# Substitutions in a nanobody designed against RsfS

The target is the ribosomal silencing factor RsfS from Legionellales: MSEQPLLLKKLVKALDDNQAIDIVTINVTQQTSVTDYMVICSGRSSRHVKAIAELVIEKMKAEGLKALSQNGLETGEWVLVDFGDFVLHVMLADIRSFYNLEGLWQNPSNN

The starting binder is a 113-residue nanobody: EVQLVESGGGVVQPGGSLRLSCVASRISLGNGIVAWYRQTPGNQRDWLATIILTYYGLYADSVKGRFTVSRDNAKNTVYLQMNSLRPEDTALYYCRDQARNYWGQGTLVTVSS

Folding the sequences together gives this model.
Amino acid sequence: MSEQPLLLKKLVKALDDNQAIDIVTINVTQQTSVTDYMVICSGRSSRHVKAIAELVIEKMKAEGLKALSQNGLETGEWVLVDFGDFVLHVMLADIRSFYNLEGLWQNPSNN
Amino acid sequence: EVQLVESGGGVVQPGGSLRLSCVASRISLGNGIVAWYRQTPGNQRDWLATIILTYYGLYADSVKGRFTVSRDNAKNTVYLQMNSLRPEDTALYYCRDQARNYWGQGTLVTVSS
Repeated sequence: MSEQPLLLKKLVKALDDNQAIDIVTINVTQQTSVTDYMVICSGRSSRHVKAIAELVIEKMKAEGLKALSQNGLETGEWVLVDFGDFVLHVMLADIRSFYNLEGLWQNPSNN
Repeated sequence: EVQLVESGGGVVQPGGSLRLSCVASRISLGNGIVAWYRQTPGNQRDWLATIILTYYGLYADSVKGRFTVSRDNAKNTVYLQMNSLRPEDTALYYCRDQARNYWGQGTLVTVSS
């Protein structure tokens, strides 16, 4: 029985149900053992980002996956939620594009 | 001009500790993403650790439990605390601002008796 793939599917569904935009899941197990998946999505506004994060934290707690920590909820520009085996990023689109989280796991440029 | 400057490298015995600093000029490292890499001659840069936002750290398995990344936004500085150093940790250590793809020039760490 694998709880991680099922709980990941539940996380993605919770994000989609709360109108999260451009949900991306990255398997990082080959790069680090700190977490297994990085999940990244966007909200339309700071209020929407905050709402997505708050509602998903509550939904996942009801599914048996309690957040270990969270950061950025007060501003709603970039919320990070650490679930242990996954890390969720809910970001304004401009913030997401600027920081390029998805590029973190690619080979660094030599330039 | 924008620069990242690593410091704190030096010569240390096996089992020793060093703290590296990465300070930025003319840009704020802010709550973004700063990563540490190291490189030996003839090899690619190896990812070691990344700090995301204020406190969330990710670590390569080779350094997990020995290295800790942190930041002090008031000083616009990111740190790499290296404990229990081994001769194989000898390398040139770099910090990287992920968002802007800026690199420092590196600080040399030598672990030797």

The site spans target strands (including N71, W78 and L80), a helix (F98, Y99) and loops (including T32 to V34 and L101 to P108). Numbering is sequential along each chain and follows no antibody scheme.

Every structure and binding effect described here is computed, not measured. Each variant is compared with the parent sequence, the best design up to that point.

## 1. G57→K

What happens to predicted affinity when G57→K is introduced into the binder's CDR2?

Result: It falls. The glycine only grazes target V34, and the lysine only grazes target L104. The nanobody shifts, gaining contacts with target Y99 and N71, but binder I52 loses touch with target L80 and H89. Giving up that strand packing may outweigh the gains. The substitution is dropped.

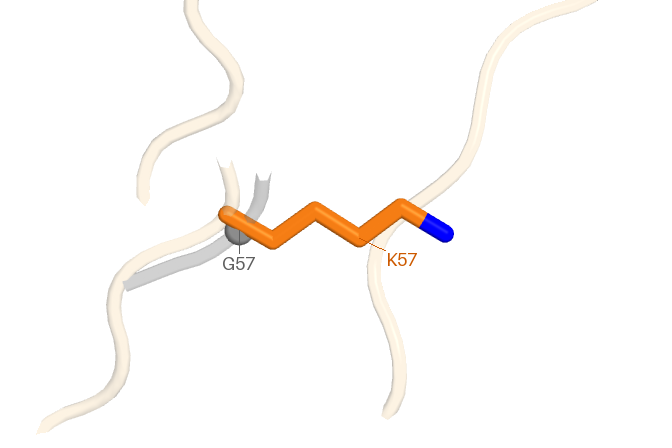
G57→K with the old binder laid onto the new pose and no target residue near enough to draw; close-ups show old side chains in gray, new ones in orange and target residues in blue. Throughout, dashed lines are the polar contacts of just the one model drawn; the text goes by what most predictions agree on, which may be fewer bonds.

## 2. N31→V and I52→T

Suppose N31→V in CDR1 and I52→T in CDR2 are swapped in together. Is that a predicted upgrade?

Result: No, a large downgrade, and the variant cannot be placed reliably. Binder N31 brushes target W78, while I52 nestles against target W78, L80 and H89. A smaller, polar threonine probably suits that greasy patch poorly, but the pair's effects cannot be separated. Neither is kept.

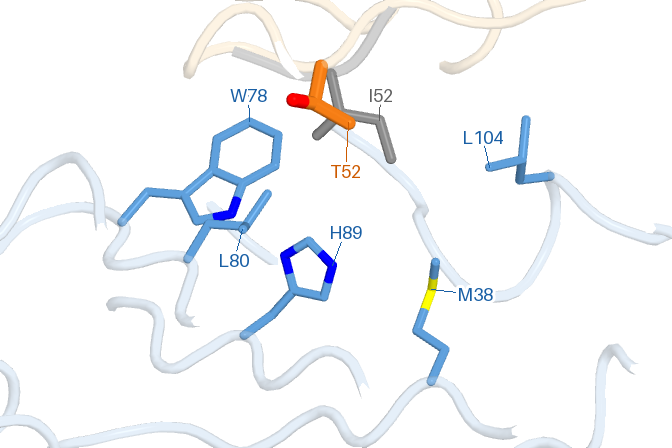
I52→T laid onto the earlier pose, near target W78, L80 and H89.

## 3. Y56→F

Judge the Y56→F variant in CDR2: does predicted binding drop?

Result: Yes, it drops. The tyrosine lies against target L80, D82 and V87. In a shifted pose, the phenylalanine meets target T32, M38 and W105 instead, and binder L53 picks up target V87. The hydroxyl may help hold the ring beside the acidic D82, though no hydrogen bond is seen. Tyrosine stays.

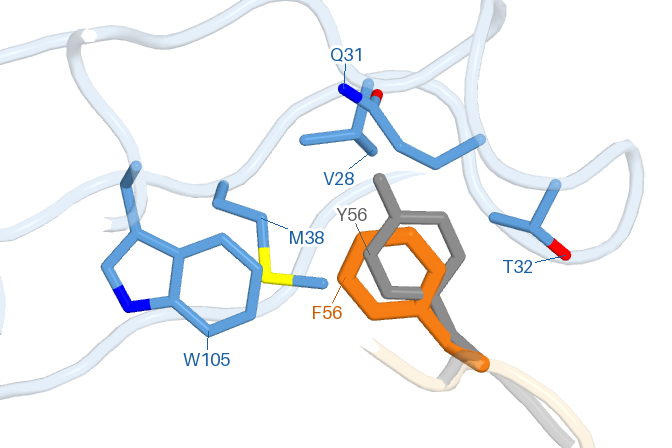
Y56→F with the old binder laid onto the new pose, near target T32, M38 and W105.

## 4. A99→F

Is predicted binding preserved, improved or reduced following A99→F in CDR3?

Result: Reduced, with the variant's position left uncertain. The alanine tucks against target F98 and Y99. Another aromatic ring would match them chemically, but it may be too large for a space that a methyl group already reaches across. The parent sequence stands.

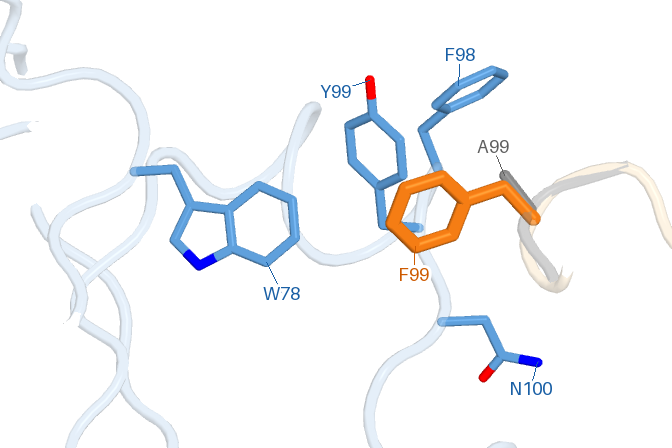
A99→F laid onto the earlier pose, near target W78, F98 and Y99.

## 5. I52→P

Would one expect I52→P in CDR2 to bind less well than the parent sequence?

Result: Yes, much weaker binding is expected, and no dependable pose emerges. Proline lacks the reach of the isoleucine that touches target W78, L80 and H89, and it constrains the backbone. This variant and the earlier one that replaces I52 both fare badly, suggesting that this patch needs a full-sized hydrophobic side chain. Isoleucine stays.

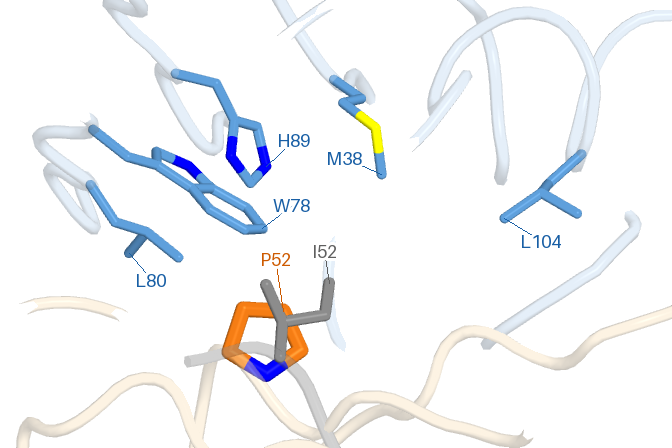
I52→P near target W78, L80 and H89.

## 6. G32→R

What does G32→R in CDR1 do to predicted affinity?

Result: Predicted affinity falls sharply, and the binding geometry is unresolved. The glycine sits at the edge of contact with target W78 and Y99. Arginine can stack on aromatic rings, but this spot may have no room for its long, charged side chain. The substitution is discarded.

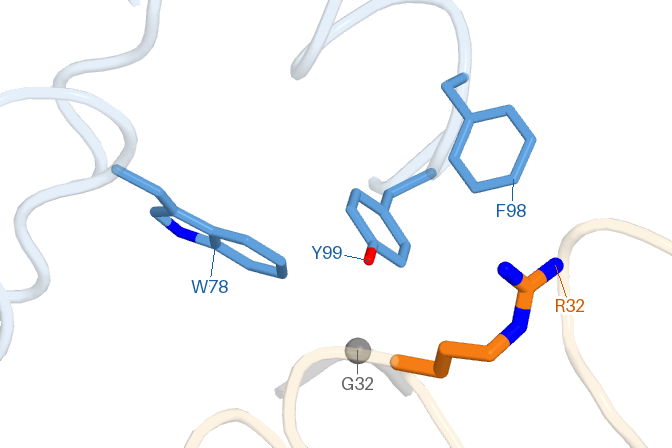
G32→R laid onto the earlier pose, near target W78, F98 and Y99.

## 7. R96→S

Suppose R96→S is swapped into CDR3. Would modelled binding be upgraded?

Result: No, downgraded. The arginine rests against target P108, whereas the short serine makes no lasting contact with the target. The pose moves, bringing binder T50 and L58 against target Y99, apparently without making up the loss. Arginine's length may be what counts, and it is retained.

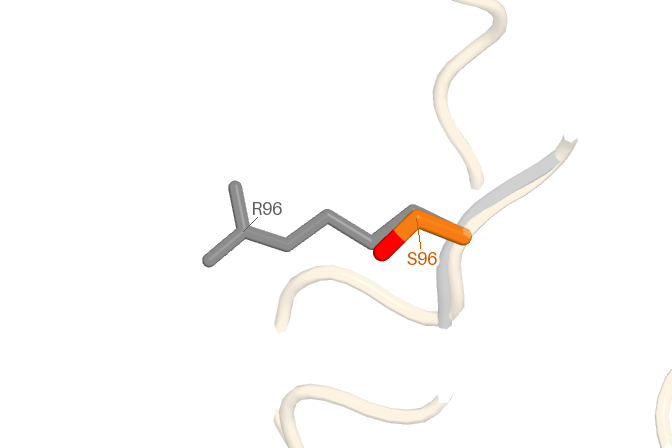
R96→S with the old binder laid onto the new pose and no target residue near enough to draw.

## 8. G32→S

Judge the G32→S variant in CDR1: is binding predicted to drop?

Result: Yes, it drops, though less severely than with arginine, and the pose is again in doubt. Serine adds little bulk near target W78 and Y99. That even this is costly suggests either a very tight space or a loop shape that depends on glycine's backbone freedom. Glycine stays.

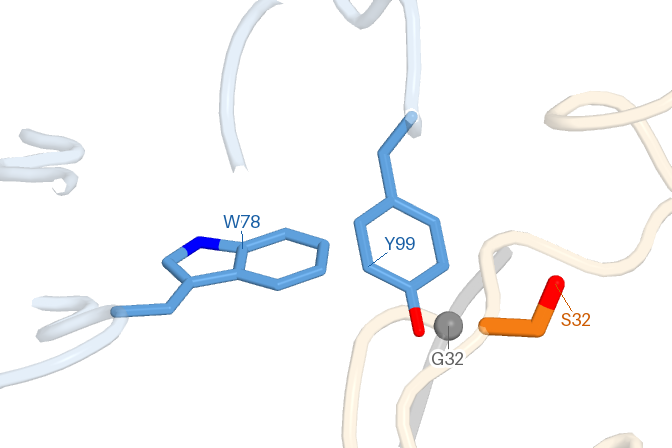
G32→S laid onto the earlier pose, near target W78 and Y99.

## 9. N31→W

Following N31→W in CDR1, is computed binding preserved, improved or reduced?

Result: Reduced. The asparagine skims target W78, while the tryptophan settles against target S69. The nanobody repositions, and binder L53 gains target V87. A small polar serine may be a poor partner for so large a ring, though the contacts do not fully explain the loss. The variant is set aside.

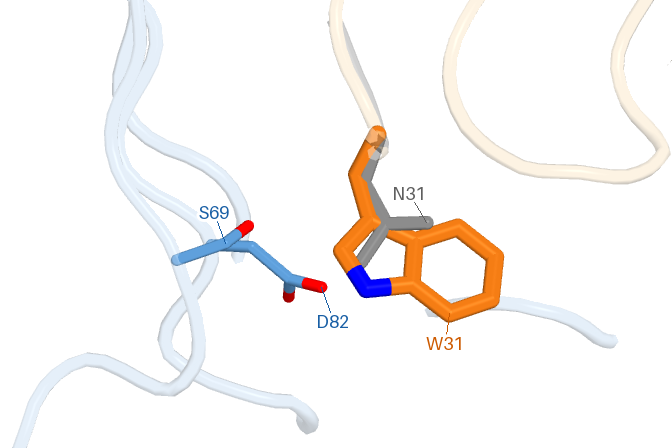
N31→W with the old binder laid onto the new pose, near target S69 and D82.

## 10. G32→F

Is the G32→F variant in CDR1 predicted to bind less well than the parent sequence?

Result: Yes, far weaker binding is predicted, with no trustworthy placement. Phenylalanine looks like a chemical match for target W78 and Y99, which the glycine only brushes. Yet charged, polar and aromatic replacements all lose here, pointing to space or backbone shape as the limit. The parent sequence is unchanged.

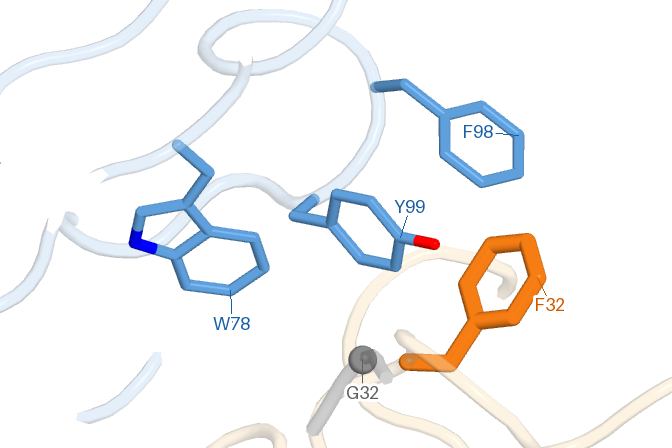
G32→F laid onto the earlier pose, near target W78, F98 and Y99.

## 11. R100→L

What happens to computed affinity when R100→L is introduced into CDR3?

Result: It falls steeply, and the variant finds no convincing pose. The arginine lies against target F98. Its flat, positively charged tip can interact with an aromatic face while tolerating water, a combination that the shorter, nonpolar leucine may be unable to replace. Arginine is kept.

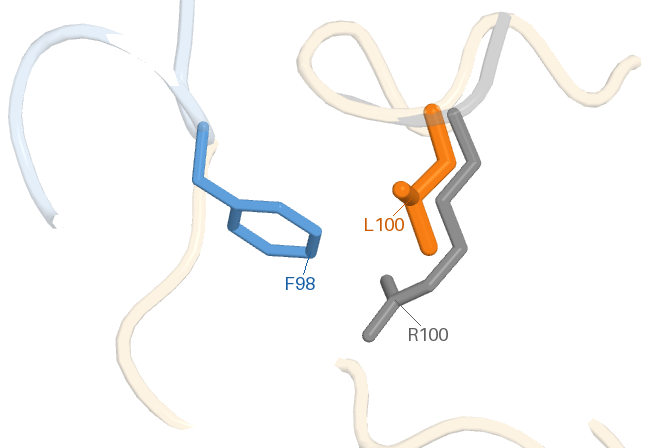
R100→L laid onto the earlier pose, beside target F98.

## 12. I33→R

Suppose I33→R is swapped into CDR1. Is that an upgrade for predicted binding?

Result: No, a major downgrade, with the pose uncertain. The isoleucine sits against target W78 and L101, both hydrophobic. Arginine would bring extra length and a charge into that setting, probably disrupting a close fit. It is not carried forward.

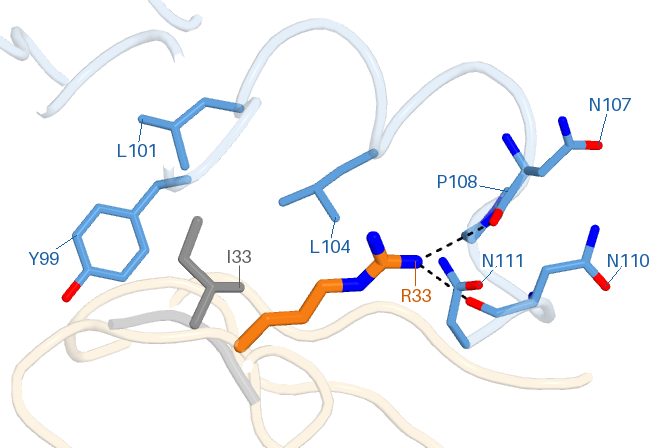
I33→R near target Y99, L101 and L104.

## 13. I33→F and L53→V

Judge the variant combining I33→F in CDR1 with L53→V in CDR2: does modelled binding drop?

Result: Yes, heavily, and no reliable arrangement is found. Both original residues touch target W78, with I33 also reaching target L101 and L53 reaching target L80. The replacements remain hydrophobic, so shape is the likely problem: phenylalanine may crowd, or valine may fall short. Neither can be blamed alone, and both are dropped.

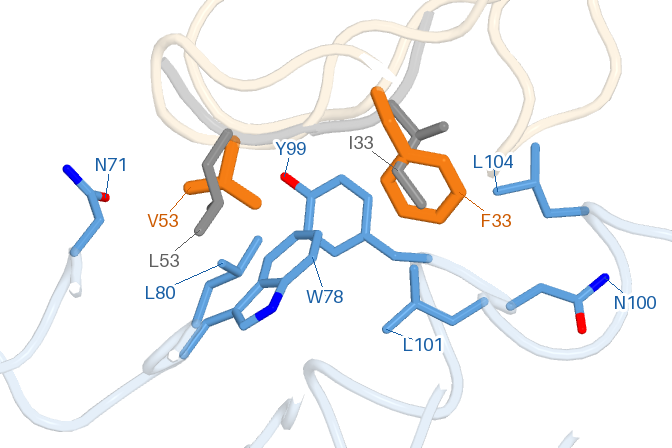
I33→F and L53→V laid onto the earlier pose, near target W78, L80 and L101.

## 14. Y55→F

Is predicted binding preserved, improved or reduced following Y55→F in CDR2?

Result: Greatly improved. The ring lies against target S69 and N71 both before and after, and neighbouring binder T54 gains a hydrogen bond to target N71. The tyrosine hydroxyl has no evident partner, so removing it may let the loop settle more closely. The same substitution loses one position along, at 56, showing how local such preferences are. This variant becomes the parent sequence.

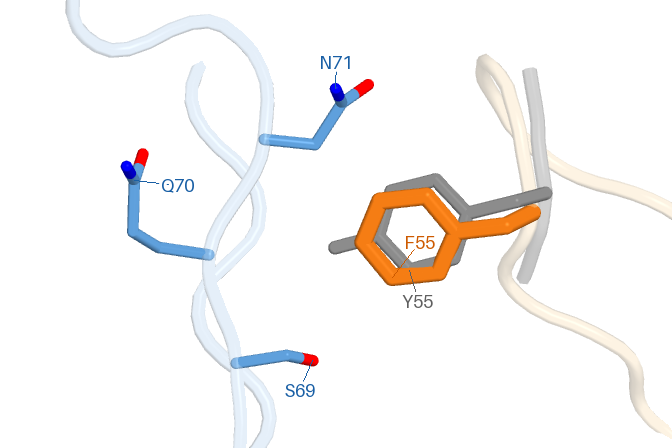
Y55→F beside target S69, Q70 and N71.

## 15. T50→V and Y59→W

Would one expect T50→V with Y59→W, both in CDR2, to bind less well than the parent sequence?

Result: No, better binding is expected. Valine replaces threonine's hydroxyl with a methyl group, turning a glancing touch on target L104 into proper hydrophobic packing. Tryptophan keeps the tyrosine's backbone hydrogen bond to target T32 and its contact with target V34.

Elsewhere, binder Q98 gains a hydrogen bond to the target N100 backbone, and binder W103 meets target P108. Binder I52 loses target H89, and binder K64 loses target V34 and the target S33 backbone. Neither substitution is tested alone, so the gain belongs to the pair. Both join F55 in the parent sequence.

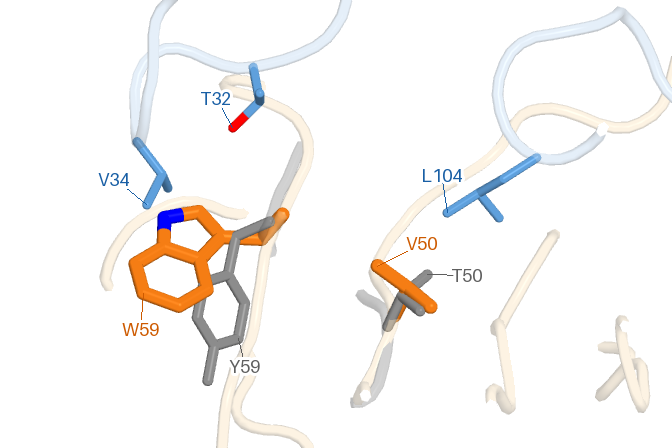
T50→V and Y59→W near target T32, V34 and L104.

## 16. Q98→H

What happens to predicted affinity when Q98→H is introduced into CDR3?

Result: It rises. Histidine keeps both the glutamine's hydrogen bond to the target N100 backbone and its contact with target L104, while binder W47 loses target T32. The contacts alone do not explain the gain, though a rigid ring may make the same interactions at less cost in flexibility. H98 is carried forward.

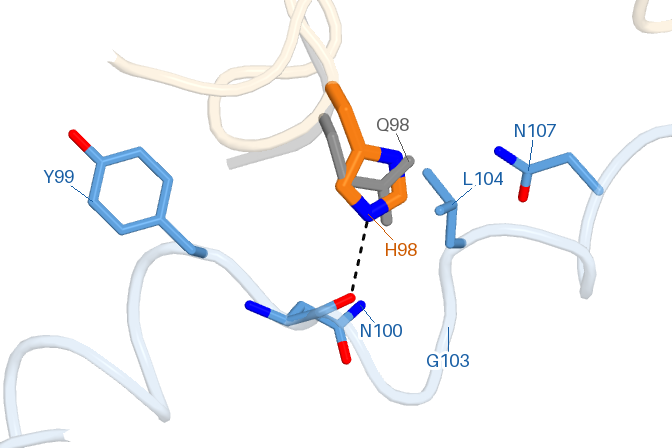
Q98→H near target N100, G103 and L104.

## 17. G32→V

Suppose G32→V is swapped into CDR1 of this parent sequence. Is an upgrade predicted?

Result: No, a large downgrade. Valine, like glycine, only just reaches target Y99, so the contacts offer no explanation. Given the losses with arginine, serine and phenylalanine, the loop may need a backbone conformation that glycine adopts most easily. Glycine remains.

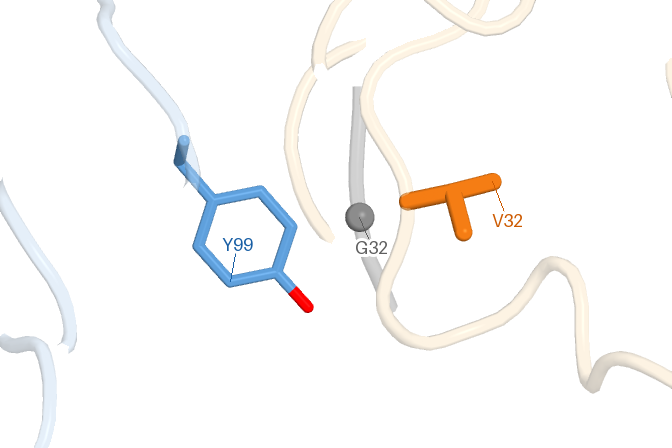
G32→V beside target Y99.

## 18. N31→H and A99→P

Judge the variant with N31→H in CDR1 and A99→P in CDR3: does predicted binding drop?

Result: No, it holds about steady. Histidine brushes target Y99 as well as the W78 that asparagine grazes. Proline keeps alanine's contacts with target F98 and Y99, consistent with a compact residue fitting there. Binder H98 gains a hydrogen bond to the target Y99 backbone, while binder Y37 loses target P108. The two substitutions could be neutral or could offset each other, and neither is adopted.

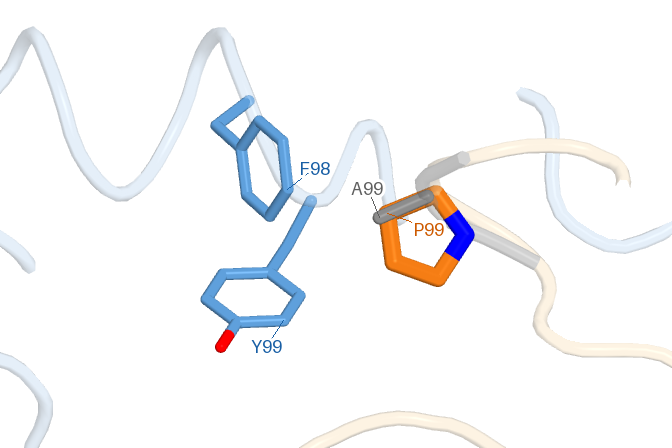
A99→P beside target F98 and Y99.

## The resulting design

The best design overall is variant 16, carrying T50→V, Y55→F, Y59→W and Q98→H. It is predicted to bind far better than the starting nanobody, and its interface is modelled with confidence.

Its sequence is: EVQLVESGGGVVQPGGSLRLSCVASRISLGNGIVAWYRQTPGNQRDWLAVIILTFYGLWADSVKGRFTVSRDNAKNTVYLQMNSLRPEDTALYYCRDHARNYWGQGTLVTVSS

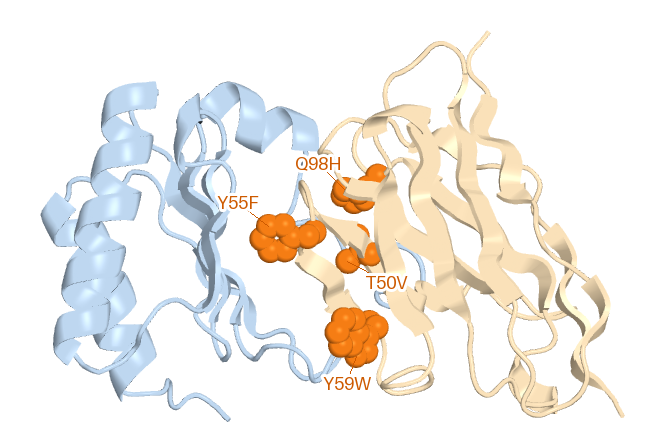
The final complex, with the target in pale blue, the binder in pale orange and side chains that differ from the start as orange spheres.

## What does this target want from a binder?

The predictions favor a well-fitted aliphatic core: binder I33, I52 and L53 around target W78, extending to target L80 and L101. Beside it, they favor phenylalanine at binder 55 against target S69 and N71, with binder T54 hydrogen-bonding to N71, but tyrosine at binder 56 by target D82.

Along the target's loops, binder V50 and W59 are favored as a pair, meeting L104 and V34 respectively. Binder L58 covers target V34 and W105, while binder D61 and K64 hydrogen-bond to target S33. In CDR3, the predictions favor histidine at 98 for the target N100 backbone, a compact residue at 99 against target F98 and Y99, and arginines at 96 and 100.

They argue against replacing the glycine at binder 32, placing lysine at 57, adding large rings at 31 or 99, putting a charge at 33, or shortening 52. The predicted gains all come from modest changes to side chains that already touch the target.